# Designing a helical minibinder for cytochrome b562

A lone tyrosine marks one end of this site on cytochrome b562 from Marinomonas, a mostly helical surface with both nonpolar and charged residues.

Target sequence: MKKSLFAAAIMSMVCSSTVFAHGSCDTELHGYMINIKDEMRAMSSDVKAGDSQSAVGHVEALITYFEKSRSEVPHKFNHDGLKGEELKIQTAEYQKVVDSTITILKDLEGALQSGDSSKVRELFGAIGEQRNLGHSSFKDC

Starting binder, 68 residues in three helices: SGEFEEFFELIEAAIILFELLALFEKAKKDGDKEKEEELKELLDMFEKALDNEDEFDKFEQEFKRFLQ

Predicted structure:
């Protein structure tokens, strides 16, 4: 059973779209998360249809939105009251996970363009490691 | 905050999607039409699951069954 199946929290993220963005901690991060979901759905649809070229465009957009989300992490932690060494450590841990995700996405982009299935399988092994790292490292604010 | 939990879980959702897409491409390449059809349905459920808790519960159960 995979830890990535914490479905309730993902669905809470979706349900919260009915709440005023101005009442949240960081409305820019919320916007980027909506964009990420939209790109994932479009990518899935394109791959099912055999349109690898369009899917590559969605991977590029995903990379962009994860990069923008990455820059919001320290602002959110600071707003939540983290200071000094704690802020530095938690920011670094979150950004490490995001950076690893972006690296995997960039490698997947290349593999999708070339059609090389051996590279894709190798990358999904790395994704499994990333999932394990994220669960052991994350703490709620 | 709950927003960071949501973001991390969205990262996990992205990892699940890439896993599904890799399995789907492999099934297509192998000519395994039964797996290809199963994975297409899992991708359909995943897409709905991003917006709906009940759909994500269904997706999780089916994905777990597929992996076993």
């Amino acid at each position: 059973m995979k830890k990535s199946l914490f479905a309730a929290a993902i669905m809470s993220m979706v349900c919260s779209s009915t709440v005023f963005a101005h009442g949240s901690c960081d409305t820019e991060l919320h916007g980027y998360m909506i964009n990420i979901k939209d790109e994932m759905r479009a990518m899935s649809s394109d791959v099912k249809a055999g349109d690898s070229q369009s899917a590559v465009g969605h991977v590029e957009a995903l990379i962009t939105y994860f990069e923008k989300s990455r820059s919001e992490v320290p602002h959110k932690f600071n707003h939540d009251g983290l200071k000094g060494e704690e802020l530095k450590i938690q920011t670094a841990e979150y950004q490490k996970v995001v950076d690893s995700t972006i690296t995997i996405l960039k490698d997947l982009e290349g593999a999708l363009q070339s059609g090389d299935s051996s590279k894709v399988r190798e990358l999904f092994g790395a994704i499994g490691e990333q999932r394990n790292l994220g669960h052991s490292s994350f703490k709620d604010c | 905050s709950g927003e960071f939990e949501e973001f991390f879980e969205l990262i996990e959702a992205a990892i699940i999607l890439f896993e599904l897409l890799a399995l789907f491409e492999k099934a297509k390449k192998d000519g395994d039409k039964e797996k290809e059809e199963e994975l297409k349905e899992l991708l359909d459920m995943f897409e709905k699951a991003l917006d709906n808790e009940d759909e994500f519960d269904k997706f999780e159960q089916e994905f777990k069954r597929f992996l076993q």

All structures and binding outcomes here are computed predictions, not measurements. Each trial edits the baseline, meaning the best design so far, and its edits carry forward only if they improve on it.

## The helical faces

Trial 1, F4I/F24W/F56V, is predicted to leave binding about the same. On helix 1, the smaller I4 keeps target K76, F77 and Y94 but loses L29 and V73, while W24 keeps target V47 but loses K48. On helix 3, V56 gives up the target's N-terminal segment, which suggests that this contact is dispensable.

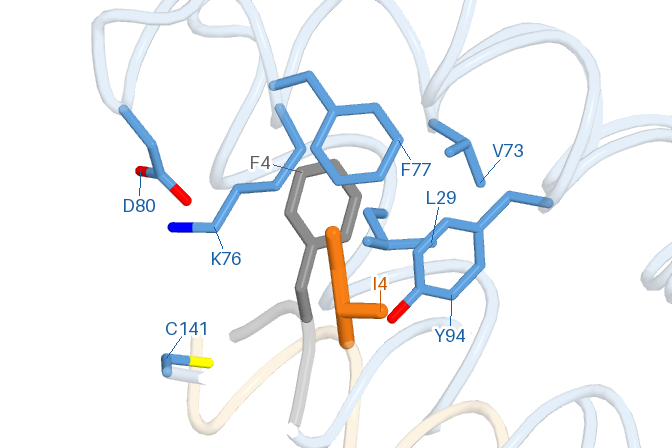
F4I near target L29, V73 and Y94, with the old side chain gray, the new one orange and target residues blue. Dashes in these pictures mark polar contacts in a single prediction; a bond that most other predictions lack is treated as absent in the text.

Trial 2, L43F, is computed to be roughly neutral. The helix 2 leucine touches target K48, and the ring also reaches S44 and V47. The binder shifts and its L10 leaves target M40, among other changes, so gains and losses may cancel.

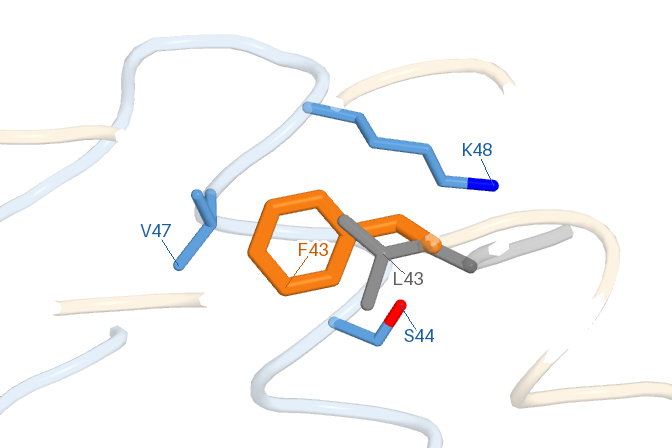
L43F beside target S44, V47 and K48.

Trial 3, F18Y/L50K/E53Q, is predicted to weaken binding greatly. In the baseline, F18 sits among target M43, L105 and F124, L50 lies against target K37, M40 and R41, and E53 touches target M11. The variant cannot be placed reliably. A buried hydroxyl or a lysine beside positive charges could each be costly.

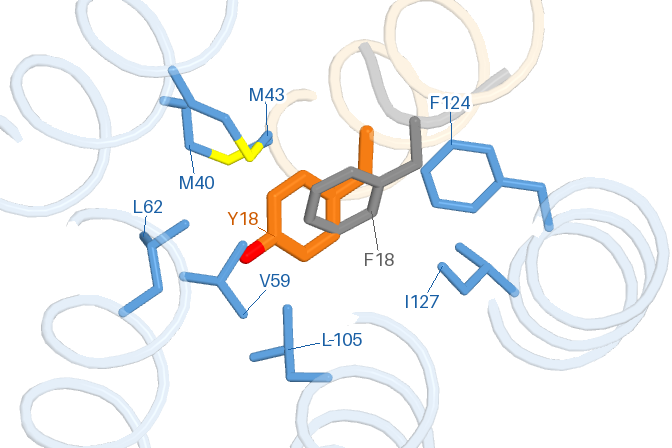
F18Y among target M43, L105, F124 and I127.

Trial 4, L43D/D51Y, is disfavored by the calculation. On helix 2, D43 gains a salt bridge to target K48 and a hydrogen bond to S44. Y51 trades a salt bridge with target R41 for hydrogen bonds to D38 and the K37 backbone. These bonds may not repay the packing lost at target L29, M40 and R41 as the binder moves.

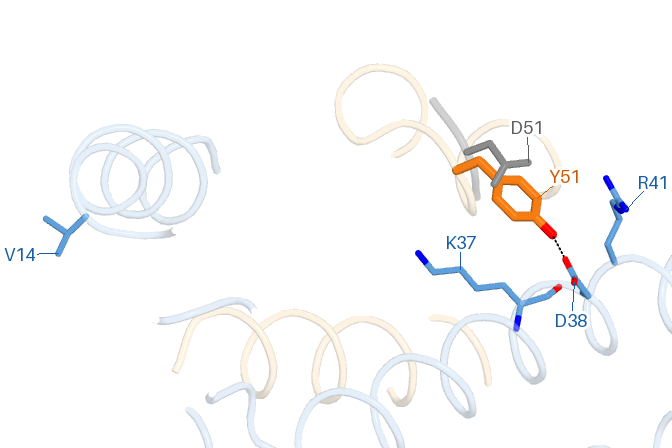
D51Y near target K37, D38 and R41.

Trial 5, I15Y/E19L, has little predicted effect on binding. Midway along helix 1, Y15 keeps target I127 and exchanges R131 for I104. L19 rests on target V120 and F124, where the glutamate only grazes F124. Lost packing elsewhere, including binder L21 on target M43, may offset this.

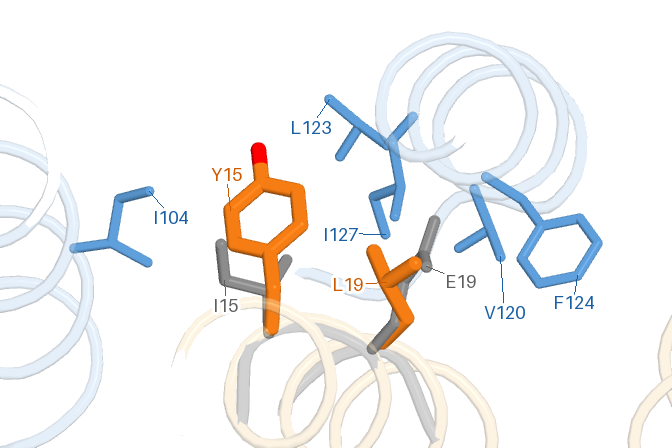
I15Y/E19L near target I104, V120, F124 and I127, with the old binder laid onto the new pose.

Trial 6, I11Q, is neither favored nor disfavored by the calculation. This helix 1 side chain stays against target F66 and moves from V97 to V98. The position appears to tolerate an amide, perhaps because glutamine's methylene groups can still pack.

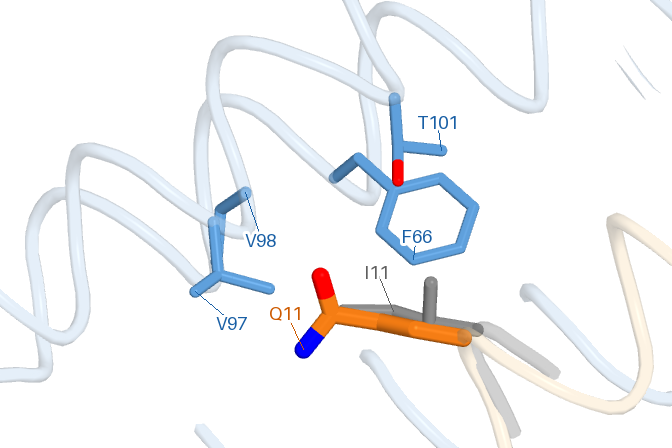
I11Q beside target F66, V97, V98 and T101.

Trial 7, A13W/K28L, leaves predicted binding essentially unchanged. Despite its bulk, W13 only brushes target M40, as the alanine does. Further along helix 1, L28 loses the lysine's faint contact with target V47 and G50. Extra nonpolar surface seems to offer little unless it meets the target.

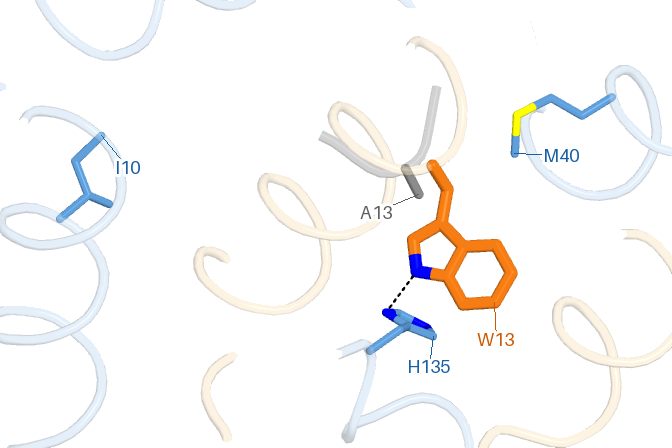
A13W with target I10, M40 and H135.

Trial 8, E6H/F56Y/D57W, is computed to make little difference. H6 on helix 1 loosens the contact with target M33. On helix 3, Y56 loses the target's N-terminal segment, and position 57 has no lasting partner before or after. The starting design remains the baseline.

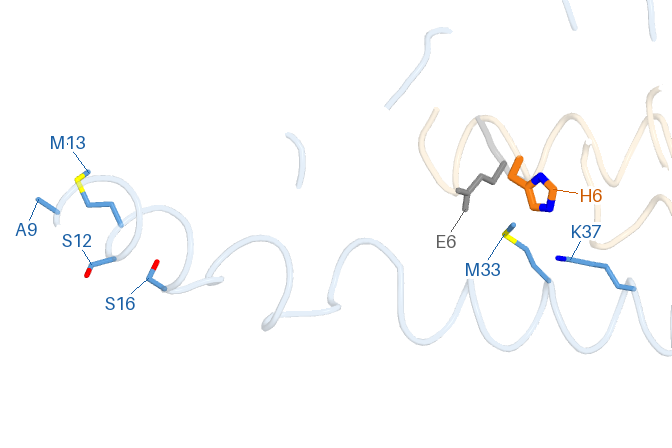
E6H near target M33 and K37.

## Helix 1 along the nonpolar surface

Trial 9, E19Q, is predicted to strengthen binding. The glutamine settles against target F124, which the glutamate only skims, and a shift brings binder A14 and F46 onto target M40. Removing a charge beside an aromatic ring plausibly helps, although the uncharged leucine brings no net gain alongside I15Y in trial 5. E19Q joins the baseline.

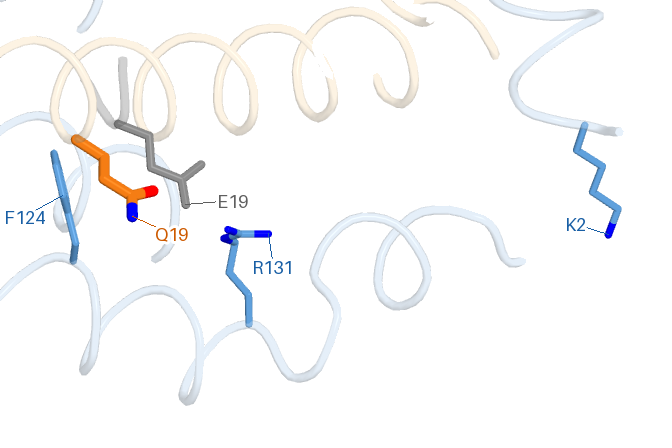
E19Q near target F124 and R131.

Trial 10, I11Q/L21F, is predicted to stabilize the complex. Q11 leaves target V97 for F66, V98 and T101, hydrogen bonding to the threonine. F21 keeps the leucine's partners, target M43 and V47, and extends to S52, A55, V56, V59 and L112, apparently filling a roomy pocket. The neutral result for I11Q alone hints at the ring, but comes from an earlier baseline. Both edits carry forward.

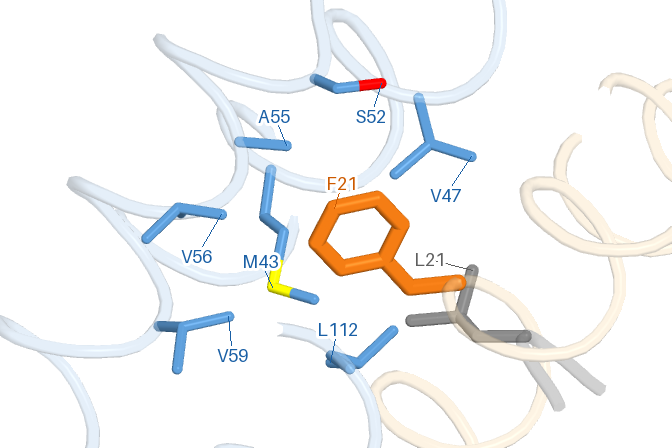
L21F among target M43, V47, V56, V59 and L112.

Trial 11, E6I/F8D/I16F, is favored by the calculation. I6 stays on target M33 without the glutamate's salt bridge to K37. D8 gives up the ring's packing on target V97, R131, G134 and H135 and hydrogen bonds through its side chain to Y94. F16 lies against target R131, which the isoleucine hardly reaches. The separate contributions are unknown, and all three edits enter the baseline.

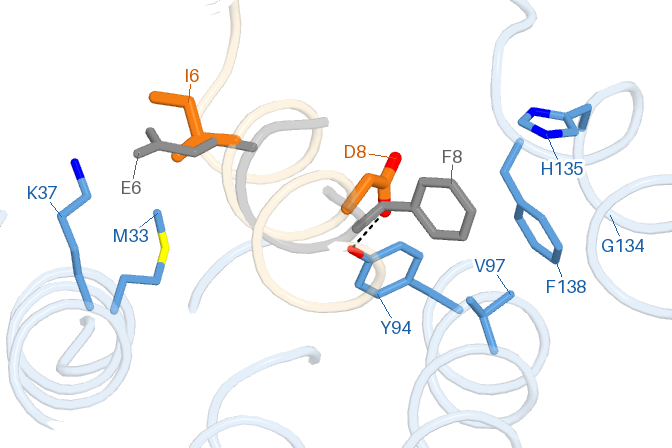
E6I/F8D near target M33, K37, Y94 and H135.

Trial 12, F7I/L10I/L67R, is predicted to impair binding severely. Binder F7 nestles among target L29, M33, F66, S69 and Y94, whereas I7 ends up at F138 and K139 in a shifted complex. I10 retains target M33 and K37 and adds I36, while R67 on helix 3 loses target F124. Removal of an aromatic anchor is a plausible cause, though it is not tested alone.

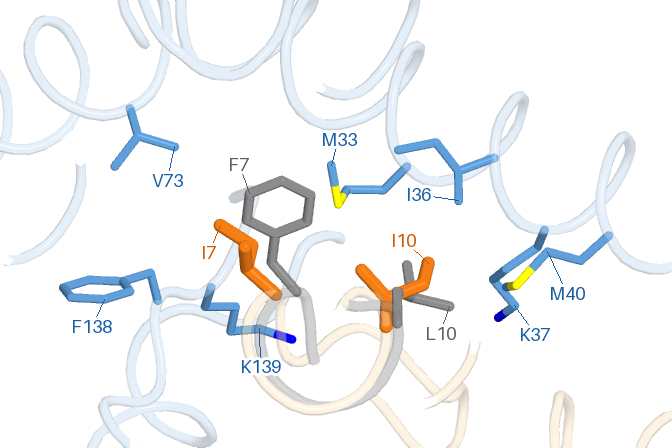
F7I/L10I with target M33, I36, K37, F138 and K139.

Trial 13, F18V/E25R/E60R, is computed to be unfavorable. V18 keeps target M43, V59 and L108 but falls short of L62, I63 and L105. R25 swaps a hydrogen bond to target S52 for one to the L112 backbone, and R60 on helix 3 puts positive charge near target R131. An underfilled pocket and repulsion may both contribute.

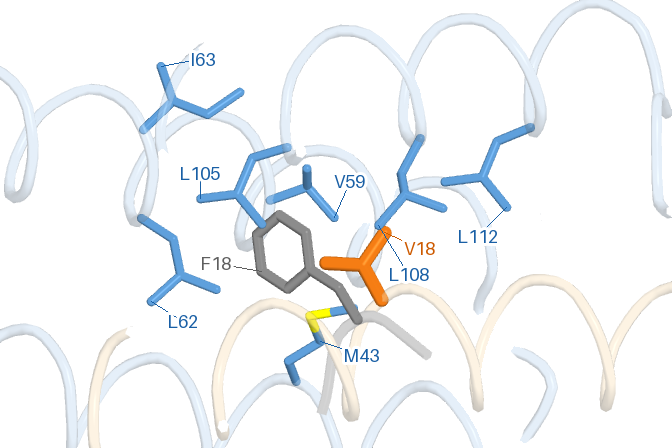
F18V among target M43, V59, L62, I63 and L105.

## Helices 1 and 2 around target M40 to K48

Trial 14, A14I/I15E/E47F, is strongly disfavored by the calculation. No dependable arrangement emerges, so only the baseline offers clues. There, A14 fits against target F66 and L105, I15 against target T101, I104 and I127, and E47 bonds to target S44 and K48. Crowding, a buried charge and a lost salt bridge are all possible causes.

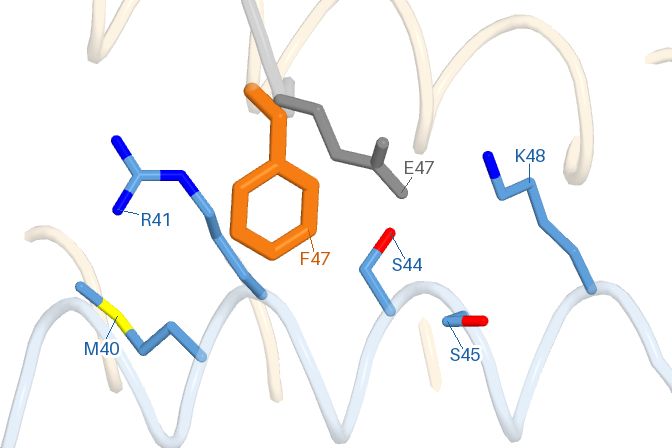
E47F near target R41, S44 and K48, with the variant laid onto the earlier design's pose.

Trial 15, L17R/L23G/K40R, is predicted to destabilize the complex greatly. In the baseline, L17 covers target M40, M43 and S44, L23 touches target F124, and K40 touches target K48. The variant's placement is too uncertain to read contacts from. Arginine may bury a charge among the methionines, and glycine may loosen helix 1.

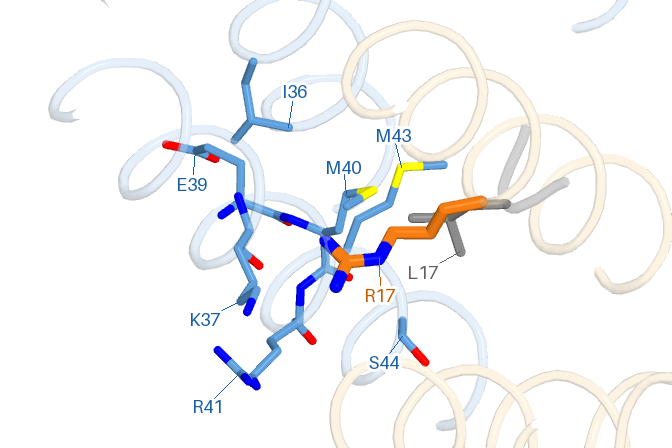
L17R near target M40, M43 and S44, with the variant laid onto the earlier design's pose.

Trial 16, E3Q/L23Q/E47R, is computed to be highly unfavorable. Q3 loses the hydrogen bond to target H30 and the contact with K76, and Q23 leaves target F124. R47 still touches target S44, but faces K48 with a like charge in place of a salt bridge. That reversal probably adds to the losses along helix 1.

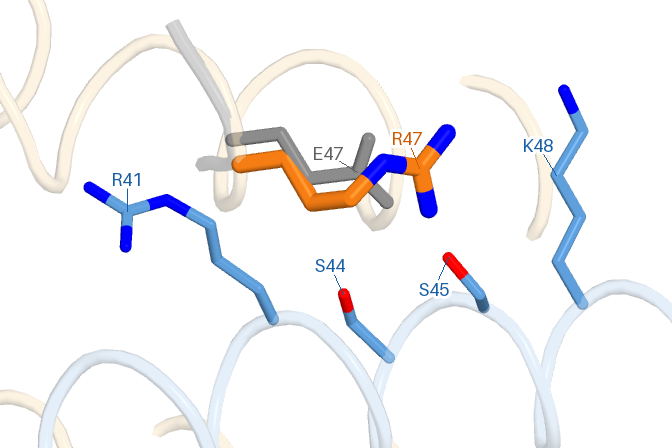
E47R beside target R41, S44, S45 and K48.

Trial 17, L17F/Q19A, is predicted to weaken binding sharply. F17 meets the same target residues as the leucine, M40, M43 and S44. A19 keeps only a glancing contact with target F124, and binder L23 slides from that ring to target S117 and V120. Poorer cover of F124 may matter, but the contacts do not explain so large a drop.

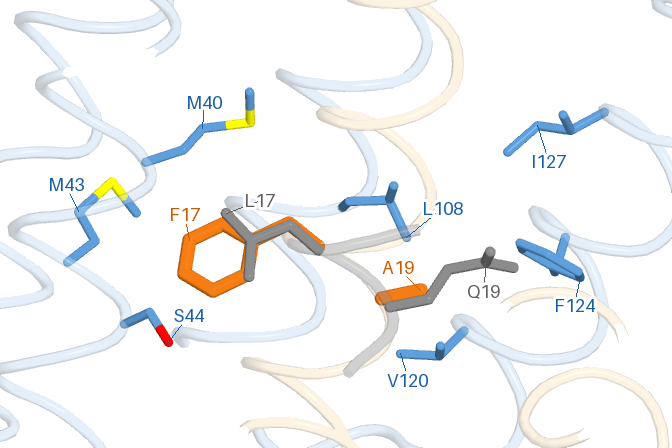
L17F/Q19A near target M40, M43, S44 and F124.

Trial 18, F16I/F21L/F24V, is predicted to impair binding. I16 loses target R131, L21 retains only target V47 and L112 from the ring's pocket, and V24 still touches target V47. The result fits a preference for large side chains at binder positions 16 and 21, without isolating either.

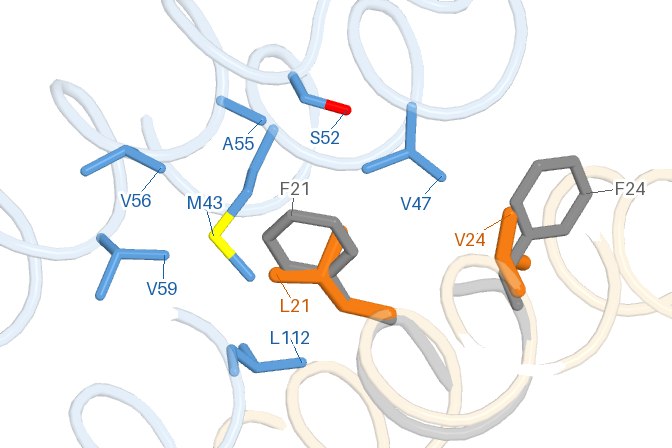
F21L/F24V among target M43, V47, V56, V59 and L112.

Trial 19, D8M/L43F, is disfavored by the calculation. M8 touches target Y94, V97 and F138, but the hydrogen bonds to Y94 from binder positions 8 and 11 disappear. F43 keeps the leucine's partners, target S44, V47 and K48. Since L43F alone is neutral on an earlier baseline, the lost polar bonds are the likelier explanation.

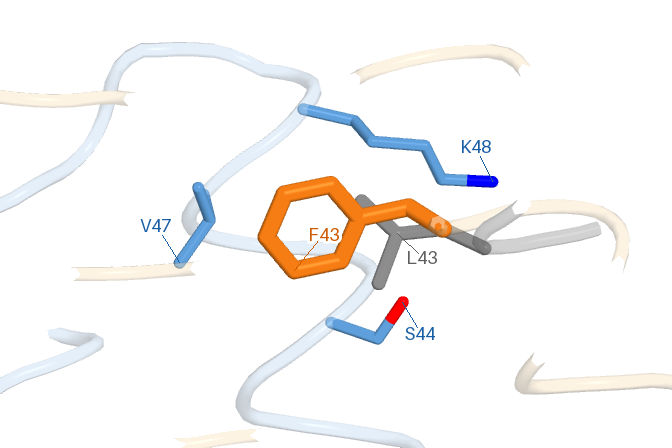
L43F against target S44, V47 and K48.

## What the target wants from a binder

The best design comes from trial 11 and carries E6I/F8D/I11Q/I16F/E19Q/L21F, all on helix 1. Together these edits are predicted to improve binding greatly over the start, and the interface is modelled with confidence.

Final sequence: SGEFEIFDELQEAAIFLFQLFALFEKAKKDGDKEKEEELKELLDMFEKALDNEDEFDKFEQEFKRFLQ

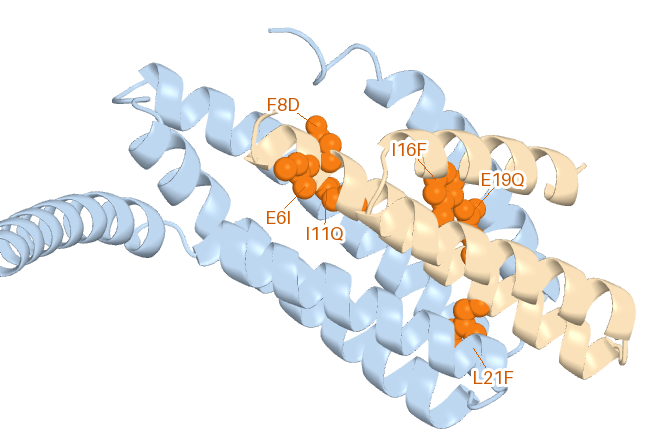
The whole final complex, with the target pale blue, the binder pale orange and side chains that differ from the start as orange spheres.

The predictions favor an interface carried by helix 1, with aromatic rings spaced along it. Binder F4 and F7 sit around target L29 and Y94, F18 reaches target L62, I63 and L105, and F21 fills the pocket by target V47, V56 and L112. Between them, the favored design keeps a small A14 and aliphatic I15 and L17, with F16 lying on target R131.

Polar side chains are favored where they have a suitable partner: binder D8 and Q11 hydrogen bond to target Y94, and the neutral Q19 joins L23 against target F124. Helix 2 supplies acids for the target's basic edge, with binder D44 and E47 at target K48, and binder D51 at target K37 and R41. Helix 3 makes little contact.

The predictions disfavor variants that shrink the rings at binder positions 7, 18 or 21, add a hydroxyl at 18, put charge at 15 or 17, or remove the acid at 47. The same holds for variants with more bulk at 14 or 17, or less cover of target F124. These cautions come from combined edits, so each is an inference about the individual position.